Sequence changes in a minibinder modelled against holo-[acyl-carrier-protein] synthase

The target is bacterial holo-[acyl-carrier-protein] synthase.

Target sequence: MIEAVGVDIADVERIRKALDRWGDRFVERTFSRRESEYCRKHRDEAVRFAARFAAKEAFVKCMGSARGIPWNEIELVNDRSGKPRIELSETIRAKLQSRKVRRVHVSVSHTAHHAVAFVVFET

Starting binder sequence: SVEAYLLEQKDEATDDESSGELADFLMENSDEVPKEIAEELLEAFEERPNVNHLLPIVLRLIIDEN

Computed backbone of the complex, before any changes:
Amino acid sequence: MIEAVGVDIADVERIRKALDRWGDRFVERTFSRRESEYCRKHRDEAVRFAARFAAKEAFVKCMGSARGIPWNEIELVNDRSGKPRIELSETIRAKLQSRKVRRVHVSVSHTAHHAVAFVVFET
Amino acid sequence: SVEAYLLEQKDEATDDESSGELADFLMENSDEVPKEIAEELLEAFEERPNVNHLLPIVLRLIIDEN
């Protein structure tokens, strides 16, 4: 059963401004080390960071609130086939279990200017 | 002034578009934002529904610099 859906579009230039202004301080507050290491391997890292931010925002829309959810504890990672998936800290995973959410699905797409993410909570 | 504009936006930035535009303004003018004003804005926005969450992230970065 679908428990929630969330969609978000992130503006790549807005993310680039934050990266340019605060660098690692923005990154460490918003993304995990695993996420930032992946993004920084790419020439236009801002697109990759924007995609991860969109995934986090879409996830939060499924939660219904950002309260008490550290942004860097919602991770967008790729499996061995390159398919994106969301990994969560134990604390956030426990919140999903209390809502009987057993799977979190994500799909991501981007252009040079925007990244979009769609998240589904499945019971 | 920057301060007057920011305090006005406390009540005016109520959705994803307007809060994203406020985040843009803060990023472009961050060294002109008093810590006390940033703290007041963060208090107003951290639990406001339907806002662009880059805004509270940016506010926290500004506060932590000062």
């Amino acid at each position: 059963m679908i428990e929630a859906v969330g969609v978000d579009i992130a503006d790549v230039e807005r993310i680039r401004k934050a990266l340019d202004r605060w660098g690692d301080r923005f990154v460490e507050r918003t993304f995990s080390r695993r996420e930032s290491e992946y993004c920084r391997k790419h020439r236009d890292e801002a697109v990759r960071f924007a995609a991860r931010f969109a995934a986090k925002e879409a996830f939060v829309k499924c939660m219904g609130s950002a309260r008490g959810i550290p942004w860097n504890e919602i991770e967008l990672v790729n499996d061995r086939s390159g398919k994106p998936r969301i990994e969560l800290s134990e604390t956030i995973r426990a919140k999903l279990q209390s809502r009987k959410v057993r799977r979190v699905h994500v799909s991501v797409s981007h252009t040079a200017h925007h990244a979009v993410a769609f998240v589904v909570f499945e019971t | 002034s920057v301060e007057a504009y920011l305090l006005e936006q406390k009540d005016e930035a109520t959705d994803d578009e307007s809060s994203g535009e406020l985040a843009d303004f803060l990023m472009e003018n961050s060294d002109e934002v008093p810590k006390e004003i940033a703290e007041e804005l963060l208090e107003a926005f951290e639990e406001r529904p339907n806002v662009n969450h880059l805004l509270p992230i940016v506010l926290r970065l500004i506060i932590d610099e000062n």

All structures and binding outcomes here are computational estimates drawn from predicted interfaces, and none has been measured.

1. The first variant is E21D/H53Y/L61V. In the starting binder, the initial baseline, Glu21 grazes target Arg14, His53 hydrogen-bonds to target Glu57 beside Ala66 and Trp71, and Leu61 rests against target Trp22, Arg25, Phe26 and Arg29. The predicted effect is strongly negative. Binder Asp21 gains a salt bridge to Arg14, but Tyr53 loses the side-chain hydrogen bond and Val61 reaches only Trp22. Valine may be too short to fill the site.

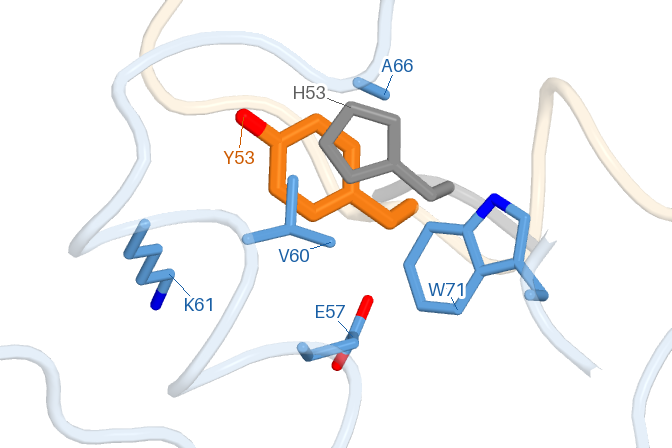
H53Y with target Glu57, Val60, Lys61, Ala66 and Trp71, showing the old side chain in gray, the new in orange and target residues in blue. Throughout, dashed lines are the polar contacts of just the one model drawn; a bond that most other predictions lack is treated as absent in the text.

2. N52D/H53K/I57P alters the binder's His53, its lightly engaged neighbour Asn52, and Ile57, which contacts target Phe26, Phe53 and Trp71. The variant comes out far behind in the prediction. No reliable binding mode emerges, so the cause cannot be traced to particular contacts.

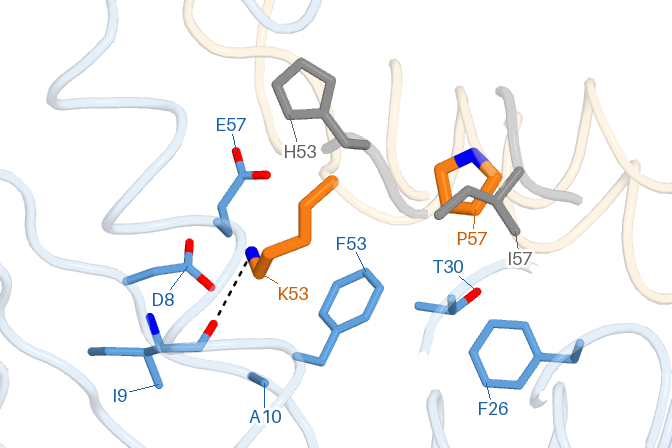
H53K and I57P with target residues including Phe26, Thr30, Phe53 and Glu57.

3. E47D/H53Q shortens binder Glu47, which forms a salt bridge with target Arg67, and again replaces His53 beside target Glu57. This is expected to be a much weaker binder, and its placement is uncertain. Aspartate may lack the necessary reach, or glutamine may suit the surface around target Trp71 poorly.

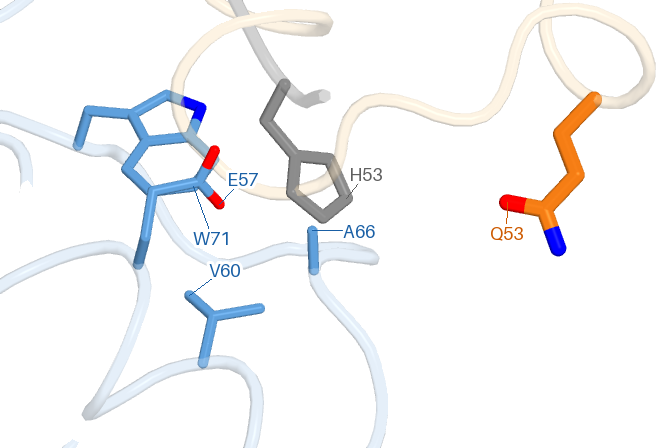
H53Q, laid onto the earlier design's pose, with target Glu57, Val60, Ala66 and Trp71.

4. V58P/I62K replaces two residues of binder helix 4 that lie against target Trp22. The predicted effect is large and negative, with no dependable model of the complex. Proline could distort the helix here, while lysine brings a charge to a hydrophobic contact.

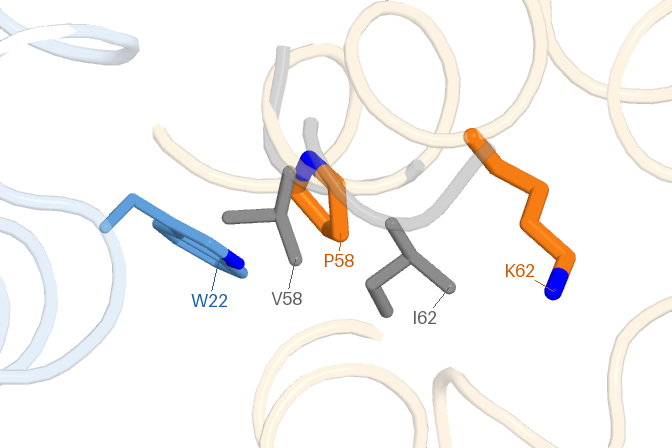
V58P and I62K with target Trp22.

5. P56V/R60Q changes binder Pro56, which has no persistent target contact, and Arg60, which sits against the similarly charged target Arg29. The variant comes out ahead in the prediction and becomes the baseline. Gln60 hydrogen-bonds to Arg29 and binder Ile57 gains target Thr30, although His53 loses its side-chain bond to Glu57. Relief of repulsion is a plausible reason, but Val56 might also help by steadying the helix.

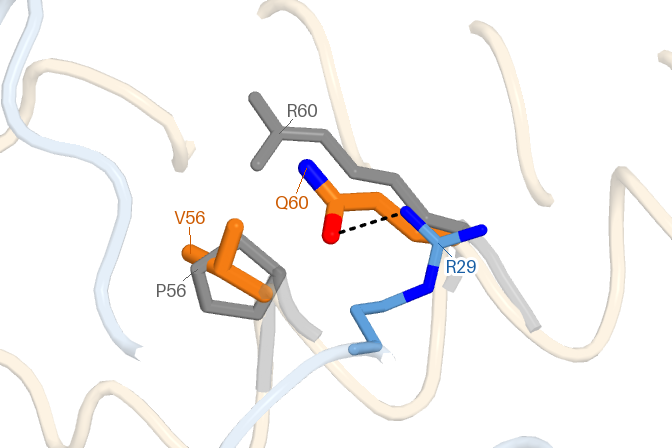
R60Q and P56V with target Arg29.

6. D24E/L61K lengthens binder Asp24, the salt-bridge partner of target Arg14, and replaces Leu61 beside target Trp22, Arg25 and Phe26. Much weaker binding is expected, and the binder cannot be placed with confidence. Lysine probably fits badly among aromatic rings and arginines, though the longer acid may contribute.

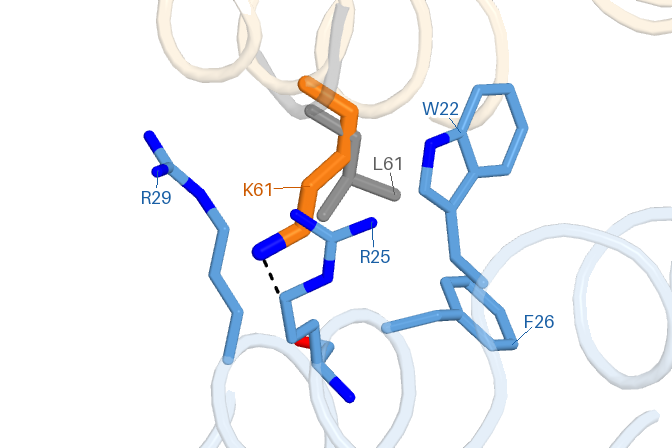
L61K with target Trp22, Arg25, Phe26 and Arg29.

7. In E17A/I62L, the outgoing binder residues are Glu17, which brushes target Arg14, and Ile62, which leans on target Trp22. The prediction is essentially unchanged, and the baseline stays. Ala17 makes no lasting contact and Leu62 still meets Trp22, suggesting that a similar hydrophobic side chain serves equally well there.

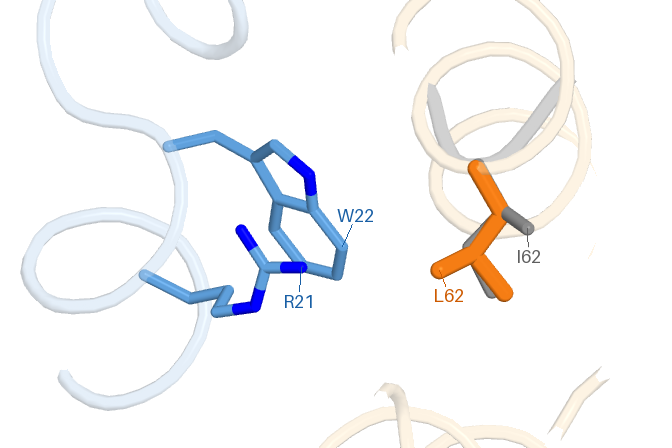
I62L with target Arg21 and Trp22.

8. E21P/D24T changes two binder acids near target Arg14: the marginal Glu21 and the salt-bridged Asp24. The predicted effect is negative. Thr24 hydrogen-bonds to Arg14 and touches target Lys17, while Pro21 remains peripheral. The lost charge pairing could explain the result, as could a proline within helix 2.

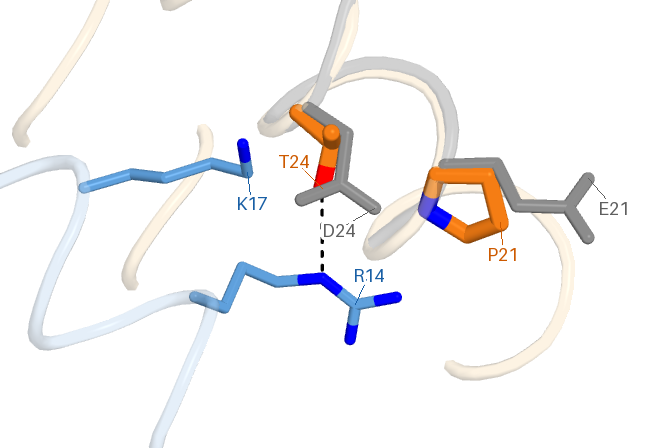
D24T and E21P with target Arg14 and Lys17.

9. L54M/D64A replaces binder Leu54, seated against target Arg14, Phe26 and Phe53, and Asp64, paired with target Arg29. The variant is about level with the baseline in the prediction and is not kept. Met54 additionally reaches target Ile15 and Ala18, while Ala64 gives up the salt bridge. The effects may cancel, or both may be small.

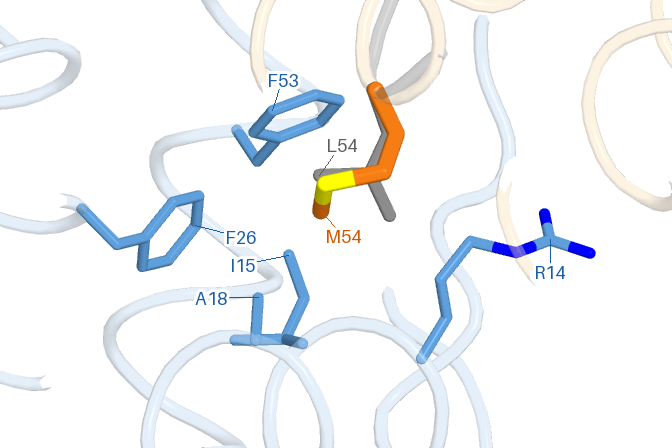
L54M with target Arg14, Ile15, Ala18, Phe26 and Phe53.

10. M27Y/H53W/L61I changes binder Met27, which lies along target Arg14, Lys17, Ala18 and Trp22, together with His53 beside target Trp71 and Leu61 beside target Phe26. It falls far behind in the prediction. Tyr27 adds hydrogen bonding and Trp53 spreads to target Val60 and Lys61, but Ile61 loses Arg25 and binder Glu28 loses its salt bridge to Lys17. Bulky rings may shift the binder, and isoleucine may fit less well than leucine.

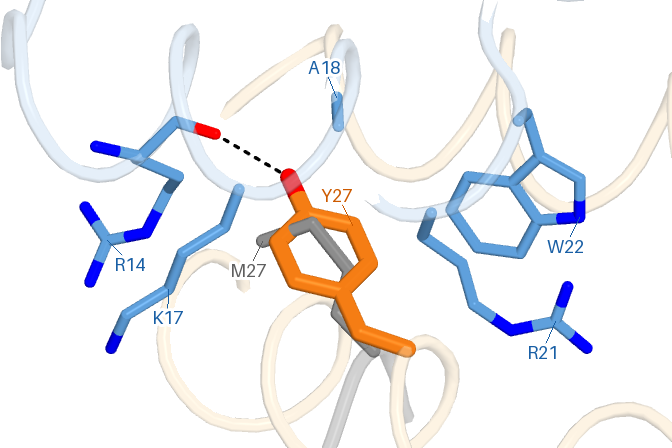
M27Y with target Arg14, Lys17, Ala18, Arg21 and Trp22.

11. G20M/Q60Y replaces binder Gly20, whose backbone hydrogen-bonds to target Arg14, and Gln60, which hydrogen-bonds to target Arg29. This is expected to be a weaker binder. Both new side chains touch the same arginines without those bonds, and binder Leu54 loses target Phe26. Added bulk seems a poor substitute for these polar contacts.

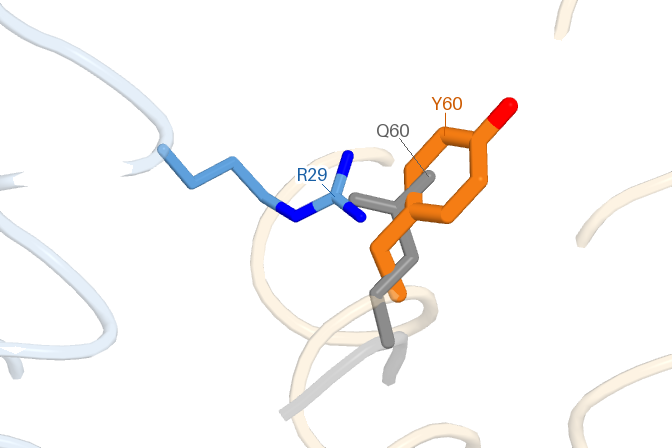
Q60Y with target Arg29.

12. E21L/S30L substitutes leucine for binder Glu21, at the fringe of target Arg14, and for Ser30, which hydrogen-bonds to target Arg21. The predicted effect is neutral, so the baseline stands. Leu30 lies against target Arg21 and Trp22, perhaps offsetting the loss of that bond and of binder Asp31's salt bridge to the same arginine.

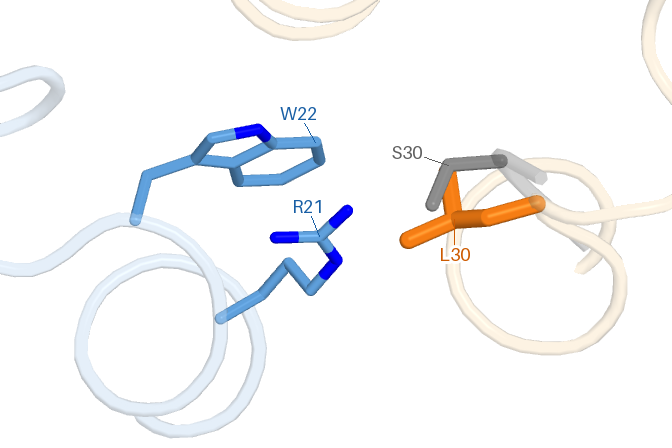
S30L with target Arg21 and Trp22.

13. E21Q/L61Y neutralises the peripheral binder Glu21 and enlarges Leu61, next to target Trp22, Arg25 and Phe26. The prediction puts it far behind. Tyr61 hydrogen-bonds to the backbone of Arg25 and Phe26, yet binder Asp31 and Glu65 lose their salt bridges to target Arg21. Since position 21 appears tolerant, the likelier cause is a ring too large for the leucine site.

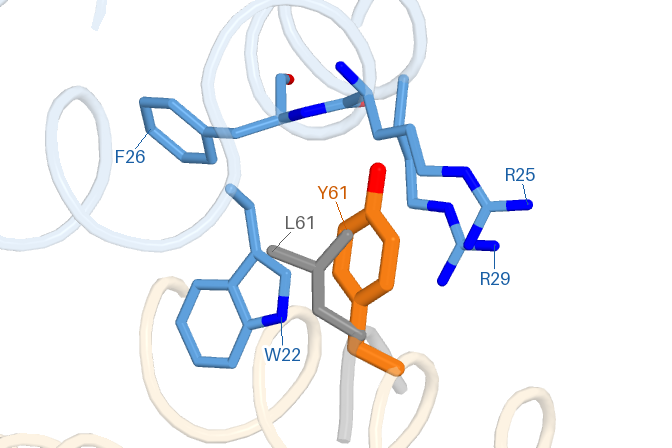
L61Y with target Trp22, Arg25, Phe26 and Arg29.

14. D16K/E21R reverses two binder charges: Asp16 lies close to the acidic target Asp8 and Glu57, while Glu21 only skims target Arg14. The predicted effect is positive, and this variant becomes the baseline. Lys16 forms a salt bridge with Asp8 and hydrogen-bonds to the backbone of target Ile9, whereas binder Arg21 stays marginal. Turning repulsion into attraction probably helps, although neither mutation is tested alone.

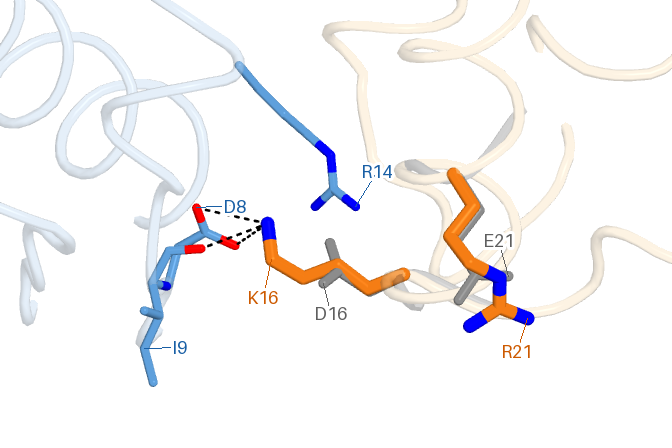
D16K and E21R with target Asp8, Ile9 and Arg14.

15. M27Y/L61Y places tyrosines at binder Met27 and Leu61, both of which contact target Trp22. A much weaker binder is expected. Tyr61 again bonds to the target backbone, but Tyr27 loses Arg14 and Lys17, and binder Glu28 and Glu65 lose their salt bridges. Crowding around Trp22 may displace the neighbouring polar contacts.

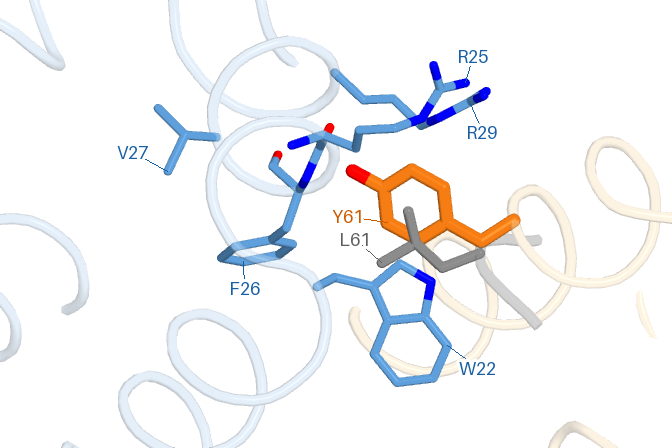
L61Y with target Trp22, Arg25, Phe26, Val27 and Arg29.

16. M27I/N50G changes binder Met27, spanning target Arg14 to Trp22, and Asn50, a loop residue without steady target contact. The prediction shows no appreciable change, and neither mutation is retained at this step. Ile27 loses Arg14 but keeps Lys17, Ala18 and Trp22, so a compact aliphatic residue appears sufficient.

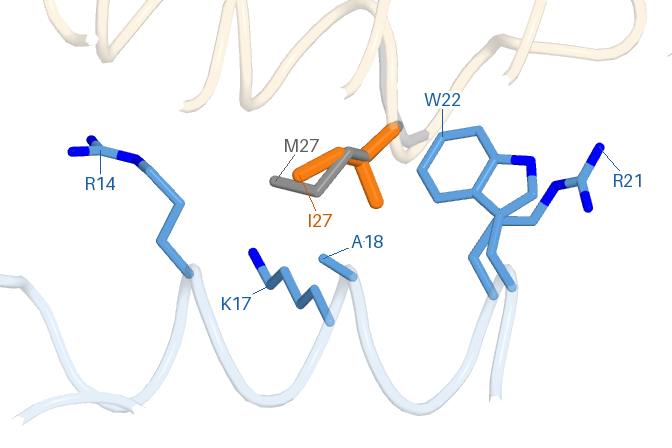
M27I with target Arg14, Lys17, Ala18, Arg21 and Trp22.

17. D11V/H53L/L55I alters binder Asp11 and Leu55, neither in regular contact with the target, and His53, which hydrogen-bonds to target Glu57 and touches Ala66 and Trp71. The variant comes out behind in the prediction. Leu53 meets target Phe53, Glu57 and Trp71 and keeps only the backbone hydrogen bond, while binder Leu54 loses Phe26 and Ile57 loses Phe53. Poorer seating of helix 4 is a possible cause, but no single mutation can be blamed.

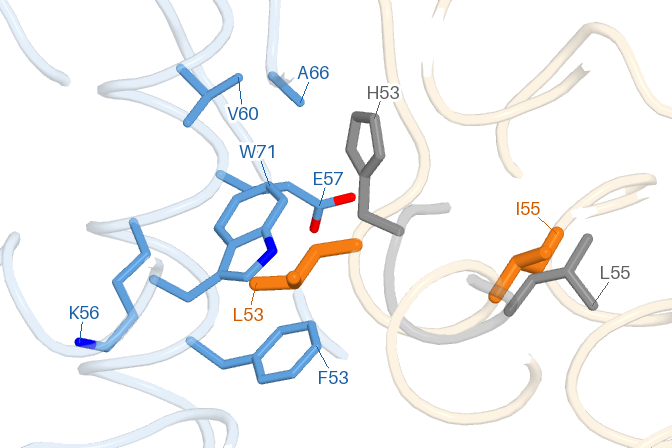
H53L and L55I with target Phe53, Lys56, Glu57, Val60, Ala66 and Trp71.

18. M27I/H53L/I57P replaces binder Met27 beside target Trp22, His53 beside target Glu57, and Ile57, which contacts target Phe26, Arg29, Thr30, Phe53 and Trp71. It is expected to be a stronger binder and becomes the baseline. Ile27 reaches target Arg21, Leu53 meets Val60 and Trp71, and Pro57 retains its predecessor's partners except Thr30. Binder Lys16 also pairs with target Glu57, and Glu46 bonds to Ser65 and Ala66. Each mutation has appeared before without a predicted gain, so the benefit probably depends on their combination or on the surrounding sequence.

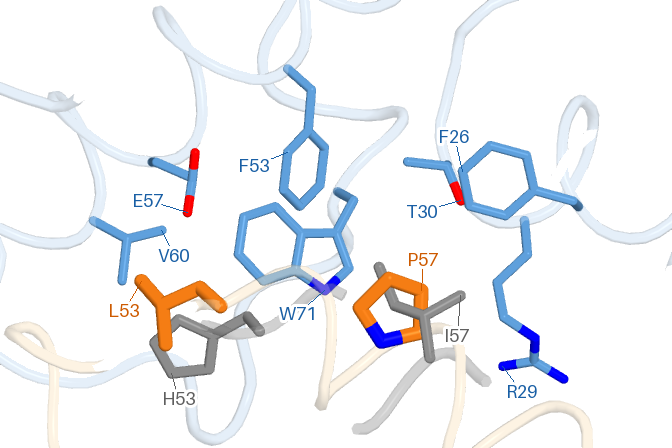
H53L and I57P with target Phe26, Arg29, Thr30, Phe53, Glu57, Val60 and Trp71.

Variant 18 is the best design overall. It carries D16K/E21R/M27I/H53L/P56V/I57P/R60Q, has a confidently modelled interface, and is predicted to bind far more strongly than the starting design.

Final binder sequence: SVEAYLLEQKDEATDKESSGRLADFLIENSDEVPKEIAEELLEAFEERPNVNLLLVPVLQLIIDEN

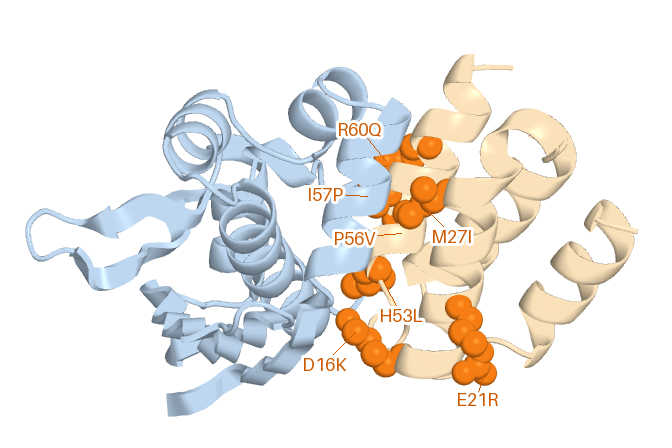
The final complex, with the target in pale blue, the binder in pale orange and side chains that differ from the start as orange spheres.

The predictions favor modestly sized nonpolar side chains against the target's Trp22, Phe26, Phe53 and Trp71. Binder helix 4 supplies Leu53, Leu54, Val56, Pro57, Val58 and Leu61, and helix 2 adds Ile27. Leucine at 61 seems especially worth keeping, since every variant replacing it falls far behind, though always with other mutations present. Methionine at 54 and leucine at 62 appear tolerated, while Leu53 and Pro57 come out ahead only together, alongside Ile27.

Around this core, the predictions favor complementary charge: binder Lys16 facing target Asp8 and Glu57, and neutral Gln60 facing target Arg29. The favored design also keeps Gly20 and Asp24 at target Arg14, Glu28 at Lys17, Glu46 and Glu47 at Arg67, and Glu65 at Arg21 and Arg25. The changes to avoid, on this evidence, are aromatic rings at binder positions 27, 53 and 61, lysine at 61 or 62, proline at 58, and like charges across the interface. Additional contacts bring no predicted benefit in the variants where bulky residues make them at the expense of existing ones.